# Mutating a minibinder against a cytoplasmic protein from Listeria weihenstephanensis

The target was a cytoplasmic protein from Listeria weihenstephanensis, or possibly one domain of it.

Target sequence: MKMIDDYCIGNKLLLATSKRCGCFHCLQIFDPREITMWLDAEDTAICPFCSIDAVLPELDELPISVDFLTELHQEWFE

Starting binder sequence: SAELVARFARRQRARLEFFRRNPELGRGYLERNPEMLERMAARIEAAGFSREQVRAAGDRGDFEPFSDSEQIRFASQFYFLLRLRELLQ

Backbone model:
């Protein structure tokens, strides 16, 4: 069973092939090409809107919606 | 669980290095989220751990004493926020 960490850590390759992504800290859904900053040692995206490394690529097993991101936000940050 | 602990430890070091190079982004984050440190502290205290225990665990890079992934997650987030505030002083 994969944890959400598998999708928001070391996700450079996954993001390179996804058309959408979402940040579960600030709830923005956006095009991965907007990502300009990375945690170098981890190949991990930093959200361009809030500066937190909570970016998830959209995948068949990980559909991105505001409701889904909101649930993760509550779990991690509330 | 040893893999999870190592993953969180590497993540905290990478985050701190990023904000060391980009201090205004870290200050902006803390300004926009003034309650986050105390919120994470409340979560670890509810789990039965003191702030000093979590600080010491973070300094060692060893969150093994925490019993599950949720506790490790909140402990590592508290440690990050504490060190971020110190870094930006």
């Amino acid at each position: 069973m994969k944890m959400i960490d598998d999708y928001c850590i070391g996700n450079k390759l996954l993001l390179a092939t996804s058309k959408r992504c979402g940040c579960f800290h600030c709830l923005q859904i956006f095009d991965p090409r907007e990502i300009t900053m990375w945690l170098d040692a981890e190949d991990t995206a930093i959200c361009p809107f809030c500066s937190i490394d909570a970016v998830l690529p959209e995948l068949d097993e990980l559909p991105i919606s505001v409701d889904f991101l909101t649930e993760l936000h509550q779990e991690w940050f509330e | 669980s040893a893999e999870l602990v190592a993953r969180f430890a590497r993540r905290q070091r990478a985050r701190l290095e990023f904000f060391r190079r980009n201090p205004e982004l870290g200050r902006g984050y803390l300004e926009r989220n003034p309650e986050m440190l105390e919120r994470m502290a409340a979560r670890i205290e509810a789990a039965g751990f003191s702030r000093e225990q979590v600080r010491a665990a973070g300094d060692r890079g060893d969150f093994e004493p925490f019993s599950d992934s949720e506790q490790i997650r909140f402990a590592s987030q508290f440690y990050f926020l504490l060190r971020l505030r110190e870094l930006l002083q």

Every structure and binding outcome here was predicted by computer, and none was measured in an assay.

## Helices 1 and 2 and the target's loops

The first trial made Arg10Lys in the binder's helix 1, and computed binding stayed about level. Arg10 had formed a salt bridge with Glu42 in a target loop. Lysine, also long and positive, kept that bridge and packed against the glutamate, although binder Arg11 lost its bridge to target Asp5 and binder Ala14 came away from target Leu39. The starting design remained the running best.

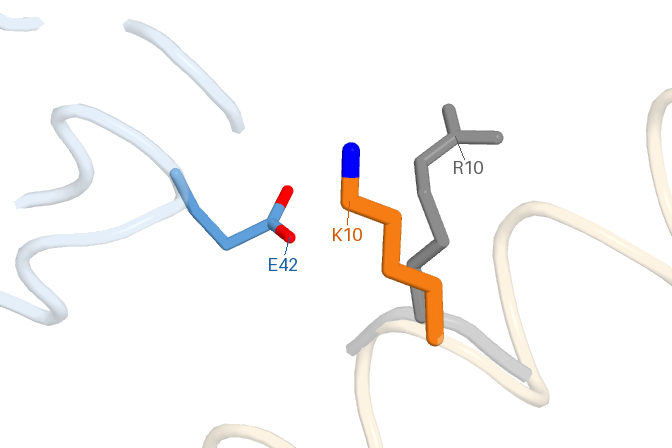
Arg10Lys beside target Glu42, with the old side chain in gray, the new one in orange and the target in blue. Throughout, dashed lines are the polar contacts of just the one model drawn; the text goes by what most predictions agree on, which may be fewer bonds.

Phe19Ser, further along helix 1, underperformed in silico. The phenylalanine ring had rested on target Ser51, whereas the much smaller serine made no lasting contact. Binder Phe8 picked up packing on target Asp5, while Arg11 lost its bridge to that residue. Serine was probably too short to cover the surface the ring had buried.

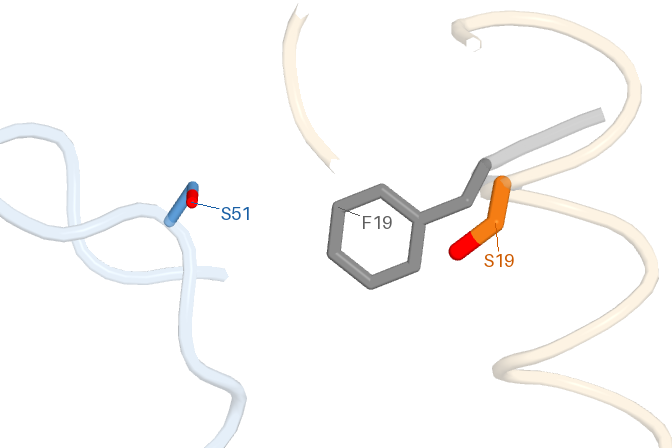
Phe19Ser, shown with target Ser51.

With Tyr29Asn in helix 2, the modelled interaction got far weaker. Tyr29 had hydrogen bonded to target His25 and packed against both His25 and Ile52. The mutant could not be placed on the target with confidence, so its contacts are unknown. Asparagine can hydrogen bond too, but it lacks the reach and broad ring that likely suited tyrosine to this spot.

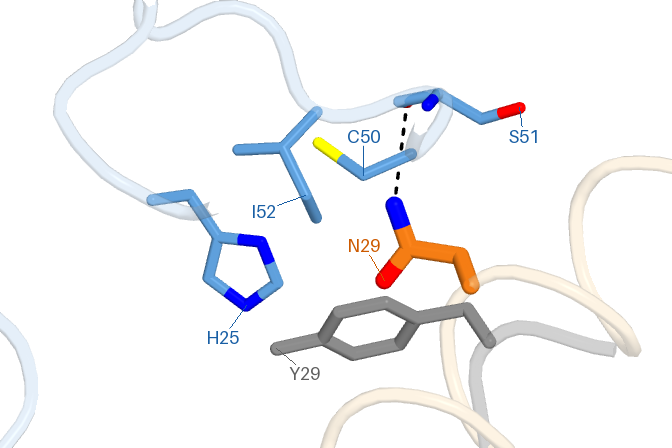
Tyr29Asn among target His25, Cys50, Ser51 and Ile52.

Arg32Val, in the same helix, was expected to reduce affinity sharply. Arg32 had donated a hydrogen bond to the backbone of target Cys50, and the valine version yielded no reliable model of the complex. Valine is short, uncharged and less comfortable in a helix, and any of those differences could have contributed.

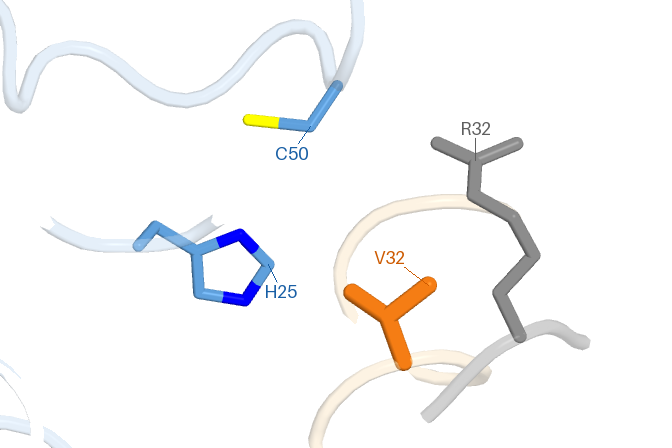
Arg32Val near target His25 and Cys50.

## Helices 1, 3 and 5 and the two ends of the target chain

Ser69Phe, in helix 5, left the modelled interaction essentially unchanged. The serine had only grazed target Met3, and phenylalanine packed against it. An aromatic ring is a natural partner for methionine, but this added contact brought no clear benefit, and the mutation was not kept.

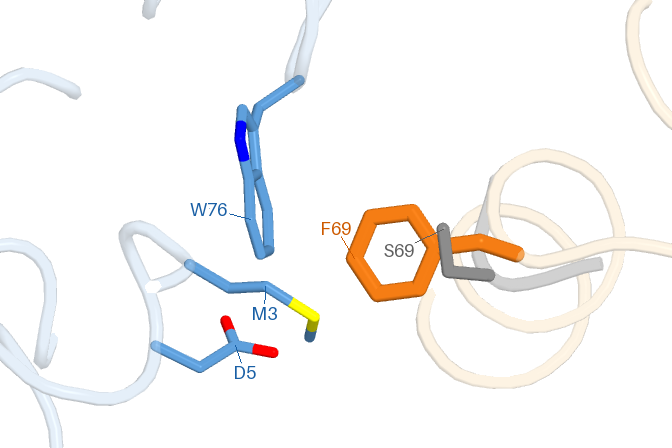
Ser69Phe with target Met3, Asp5 and Trp76.

Arg10His also performed on a par with the running best in silico. Histidine, shorter and mostly neutral, gave up the salt bridge to target Glu42 and found no stable replacement. Binder Ala14 lost its packing on target Leu39, and binder Arg73 its bridge to target Glu75. Since position 10 accepted both lysine and histidine, with or without the Glu42 bridge, that pairing seemed dispensable.

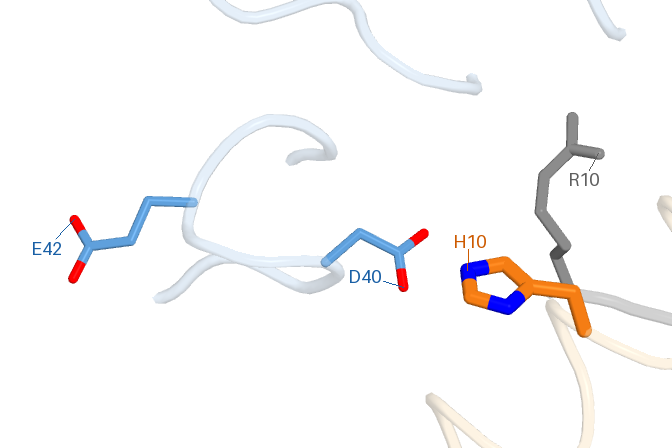
Arg10His beside target Asp40 and Glu42.

Computed binding went down steeply with Arg43Val in helix 3. Arg43 had hydrogen bonded to the backbone of Glu78, the last residue of the target sequence, and without it no trustworthy binding arrangement emerged. A long, positive side chain plausibly suited this acidic end of the chain, where valine could offer neither charge nor a side-chain hydrogen bond.

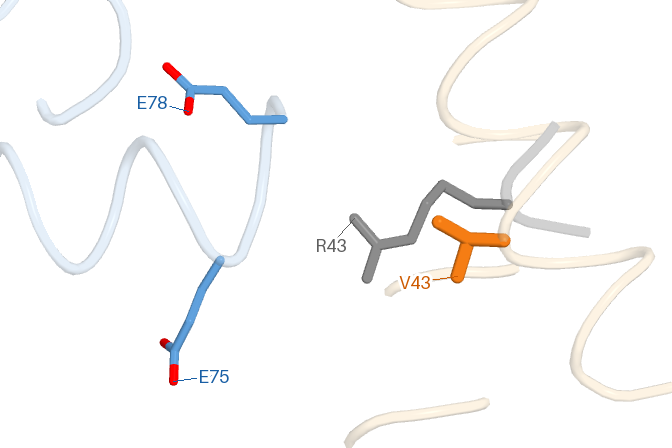
Arg43Val with target Glu75 and Glu78.

Phe8Lys, in helix 1, was expected to enhance affinity. Phe8 had merely brushed target Trp76, whereas lysine formed a salt bridge with Asp5 in a helix near the start of the target. Binder Arg15 stopped packing on target Asp53. The gain likely came from replacing an underused hydrophobic ring with a positive charge beside an acidic patch. This design became the running best, and Lys8 was carried forward.

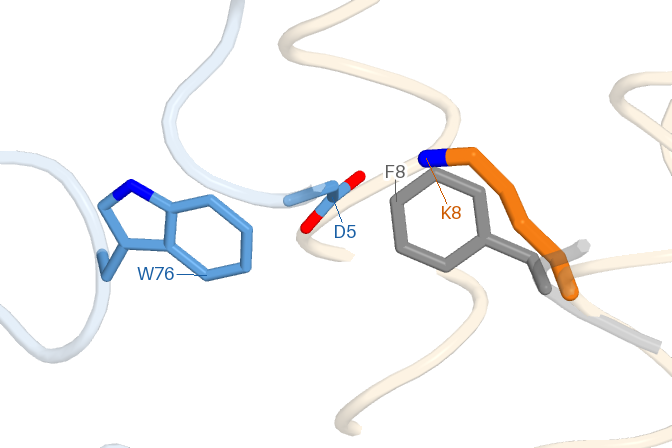
Phe8Lys, shown with target Asp5 and Trp76.

Arg11Ala, a turn along the helix, made the modelled interaction much weaker. Arg11 had formed salt bridges with target Asp5 and Asp53, hydrogen bonded to the Asp53 backbone and packed on Ile9. Alanine held on to none of these. New packing by binder Arg15 on target Asp53 and binder Arg73 on target Glu75 did not compensate, which suggested that Arg11 was a central anchor.

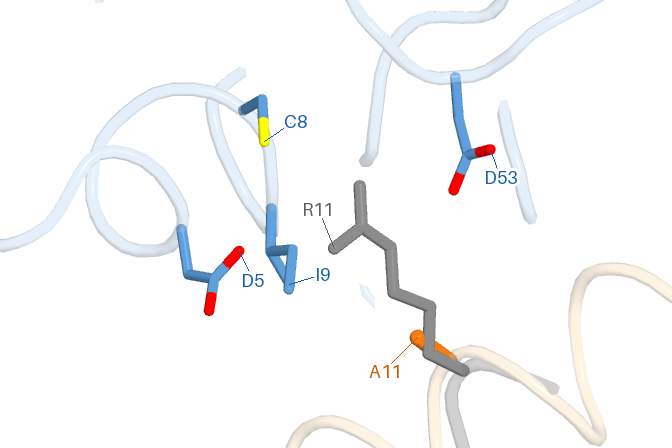
Arg11Ala among target Asp5, Cys8, Ile9 and Asp53.

Phe74Trp, in helix 5, made little difference to computed binding. Phe74 had been in only glancing contact with target Glu75 and Trp76, and the larger ring settled on nothing. Salt bridges disappeared from binder Arg7 to target Asp6, from Lys8 to Asp5 and from Arg21 to Asp40. The level result despite those losses was a warning against leaning too heavily on any single modelled bridge. Phe74 stayed.

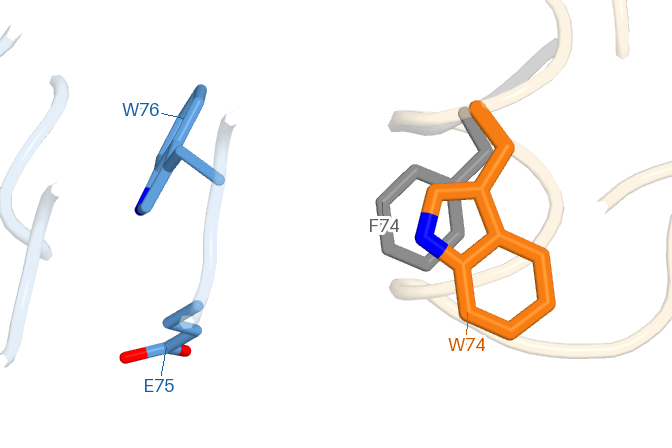
Phe74Trp near target Glu75 and Trp76.

## Helix 4 and the face of helix 1

Gly58Leu, in helix 4, outperformed the running best in silico. Neither glycine nor leucine had a persistent contact with the target, so the interface did not explain the result. Leucine favors a helix much more than glycine does and may have steadied the binder's own fold. The design carrying both Lys8 and Leu58 became the running best.

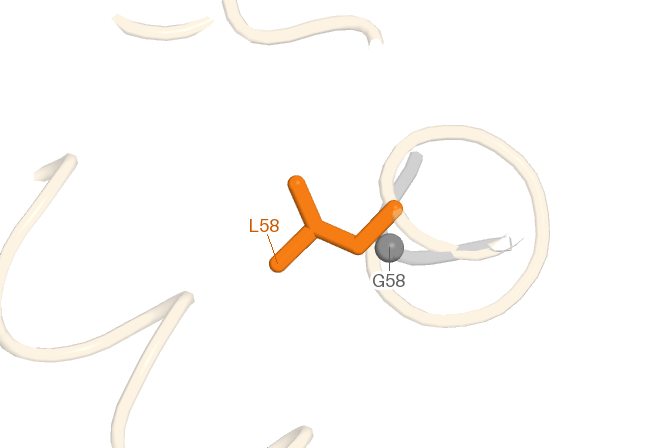
Gly58Leu, with no target residue close enough to be drawn.

Ala14Tyr, in helix 1, lowered computed binding. The alanine's methyl group had sat against target Leu39. Tyrosine packed on target Ala41 and Glu42 instead, and binder Arg10 lost its bridge to Glu42. As Arg10His had shed that bridge without penalty, the likelier problem was a bulky ring where the target's loop lay close to the helix.

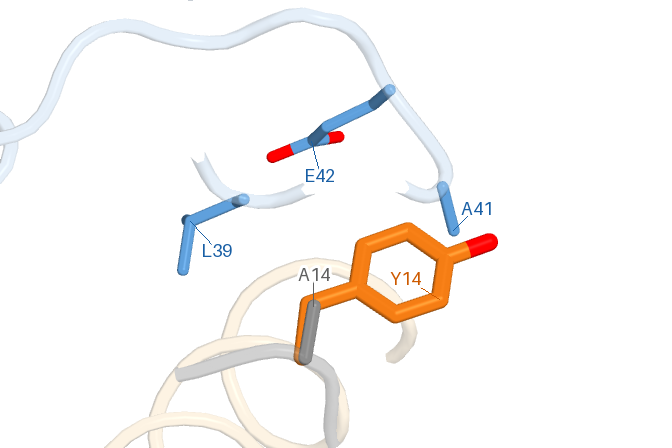
Ala14Tyr with target Leu39, Ala41 and Glu42.

Phe18Glu, a turn further on, underperformed by a wide margin in silico. Phe18 had nestled against target Met37, Leu39 and Ile46, and the glutamate version gave no dependable model of the complex. The mutation removed a ring from a hydrophobic patch and put in a negative charge that would be costly to bury, a plausible cause of so large a drop.

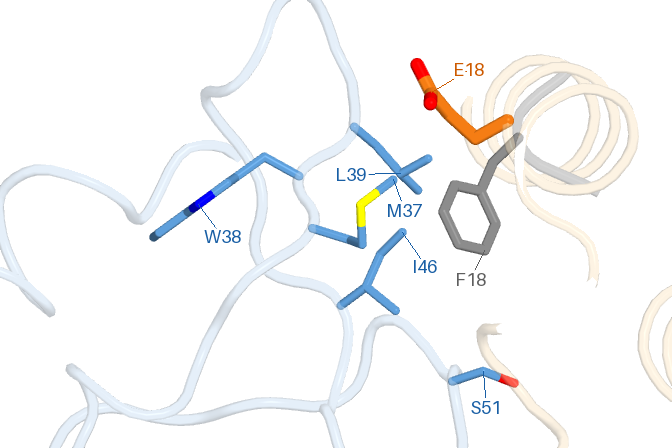
Phe18Glu among target Met37, Trp38, Leu39, Ile46 and Ser51.

Phe19Tyr was expected to reduce affinity greatly. Packing on target Ser51 gave way to a hydrogen bond with its backbone. Binder Arg15 gained packing on target Asp53, and binder Arg32 and Arg73 bonded to the backbones of target Cys50 and Glu75. In helix 2, however, Leu25 left target Met37 and Tyr29 lost its hydrogen bond to target His25.

Accommodating the extra hydroxyl may have pulled helix 2 out of position. Together with Phe19Ser, this suggested that the site preferred a plain, nonpolar ring.

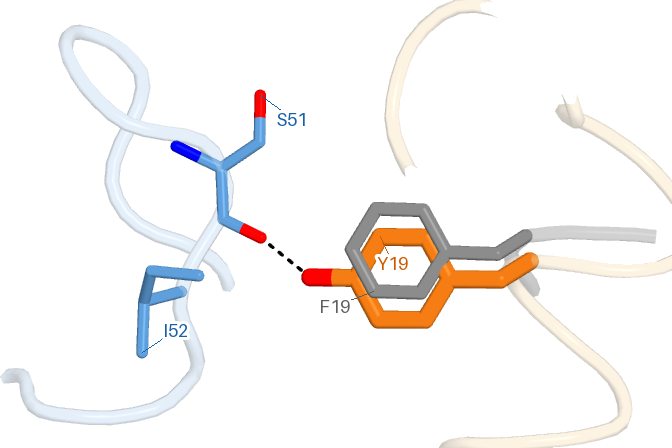
Phe19Tyr beside target Ser51 and Ile52.

## The contacts around target Trp76, Cys50 and Asp53

The modelled interaction got weaker with Arg73Tyr in helix 5. In the running best, Arg73 packed on target Trp76. Tyrosine kept that packing and added a hydrogen bond to the Trp76 backbone. Binder Arg43 gained bonds to the backbones of target Gln74 and Glu75, and binder Arg15 packed on target Asp53.

Meanwhile binder Gln77 lost both its bond to the Trp76 backbone and its packing on target Phe77, and binder Arg39 stopped packing on target Glu78. Tyrosine may have gained its hydrogen bond at the expense of a better-placed neighbor.

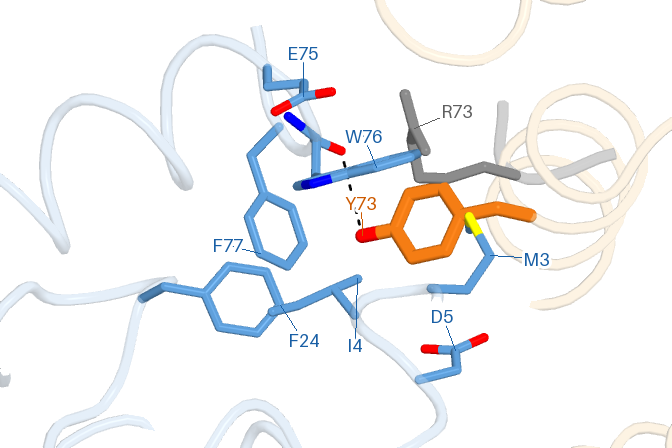
Arg73Tyr with target residues including Asp5, Glu75, Trp76 and Phe77.

Arg32Lys, in helix 2, left computed binding about where it was and was not adopted. By this stage Arg32 only skimmed target Phe49 and Cys50, and lysine made no consistent contact. Set against Arg32Val, this suggested that a long, positive, helix-friendly residue mattered more than the particular hydrogen bond to Cys50.

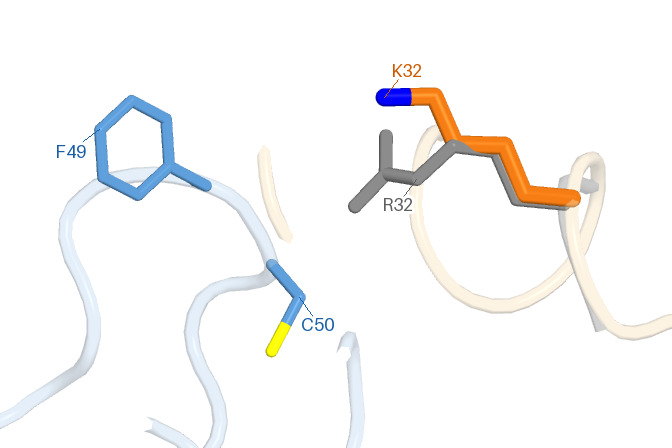
Arg32Lys near target Phe49 and Cys50.

Asn33Lys, in the loop after helix 2, sent computed binding far down. Asn33 had made only marginal contact with target His25, yet the mutant could not be positioned on the target with any certainty. So slight a contact did not account for the drop. Asparagine often caps helices and shapes turns, so it may have helped to set the angle between helices 2 and 3.

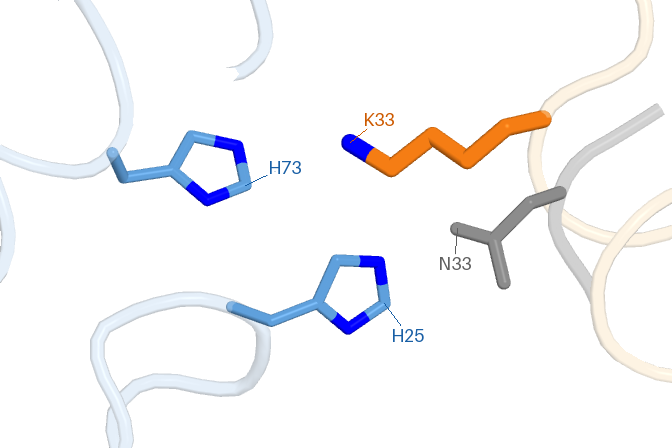
Asn33Lys, shown with target His25 and His73.

Arg11Tyr, in helix 1, underperformed in silico. Tyrosine packed on target Ile9, Leu39, Glu42 and Asp53 and hydrogen bonded to Asp53, but it could not reproduce arginine's salt bridges. Binder Lys8 also lost target Asp5, and Ala14 lost target Leu39, while binder Arg15 gained packing on target Asp53 and Arg32 a bond to the target's Cys50 backbone.

The drop was smaller than Arg11Ala had caused earlier. Bulk and a hydrogen bond apparently recovered part of arginine's contribution, but the aspartates still seemed to need a positive partner.

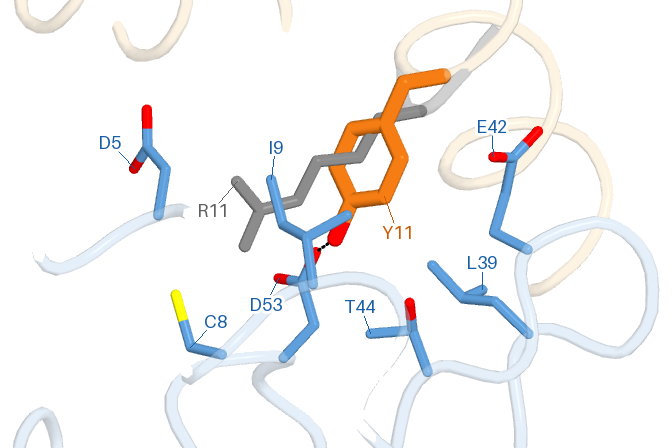
Arg11Tyr with target residues including Asp5, Ile9, Leu39, Glu42 and Asp53.

## The complex as a whole

The best design overall carried Phe8Lys and Gly58Leu. It outperformed the starting binder in silico, and its interface was predicted with confidence.

Final binder sequence: SAELVARKARRQRARLEFFRRNPELGRGYLERNPEMLERMAARIEAAGFSREQVRAALDRGDFEPFSDSEQIRFASQFYFLLRLRELLQ

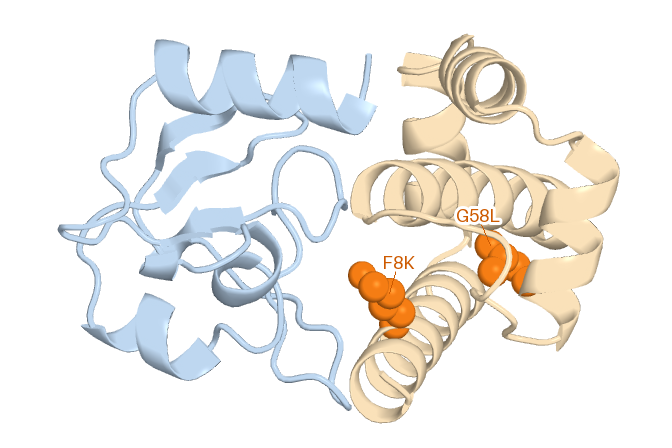
The whole final complex, with the target in pale blue, the binder in pale orange and the side chains that differ from the start as orange spheres.

## What the target wants from a binder

Along helix 1, the predictions favored positive charge facing target Asp5 and Asp53, supplied by Arg11 and Lys8 and accompanied by Arg15, which was not varied. Beside it they favored a close nonpolar fit: small Ala14 against target Leu39, Phe18 on the patch of Met37, Leu39 and Ile46, and Phe19 over Ser51.

In helix 2, they favored Tyr29 against target His25 and Ile52, followed by arginine or lysine at 32 and asparagine at 33. At the target's C-terminal end, they favored Arg43 reaching the Glu78 backbone and Arg73 lying on Trp76. Binder Met36, Arg39, Met40 and Gln77 gathered around target Phe77, though their importance went untested. Away from the interface, leucine was preferred to glycine at 58, while binder positions 10, 69 and 74 tolerated the substitutions tried.

The predictions argued against shortening the anchoring side chains, placing an acid on the hydrophobic patch, adding bulk at 14 or a hydroxyl at 19, and trading arginine for tyrosine at 11 or 73. A new hydrogen bond or extra packing was no guarantee of stronger computed binding, especially when neighboring residues lost their contacts in the exchange.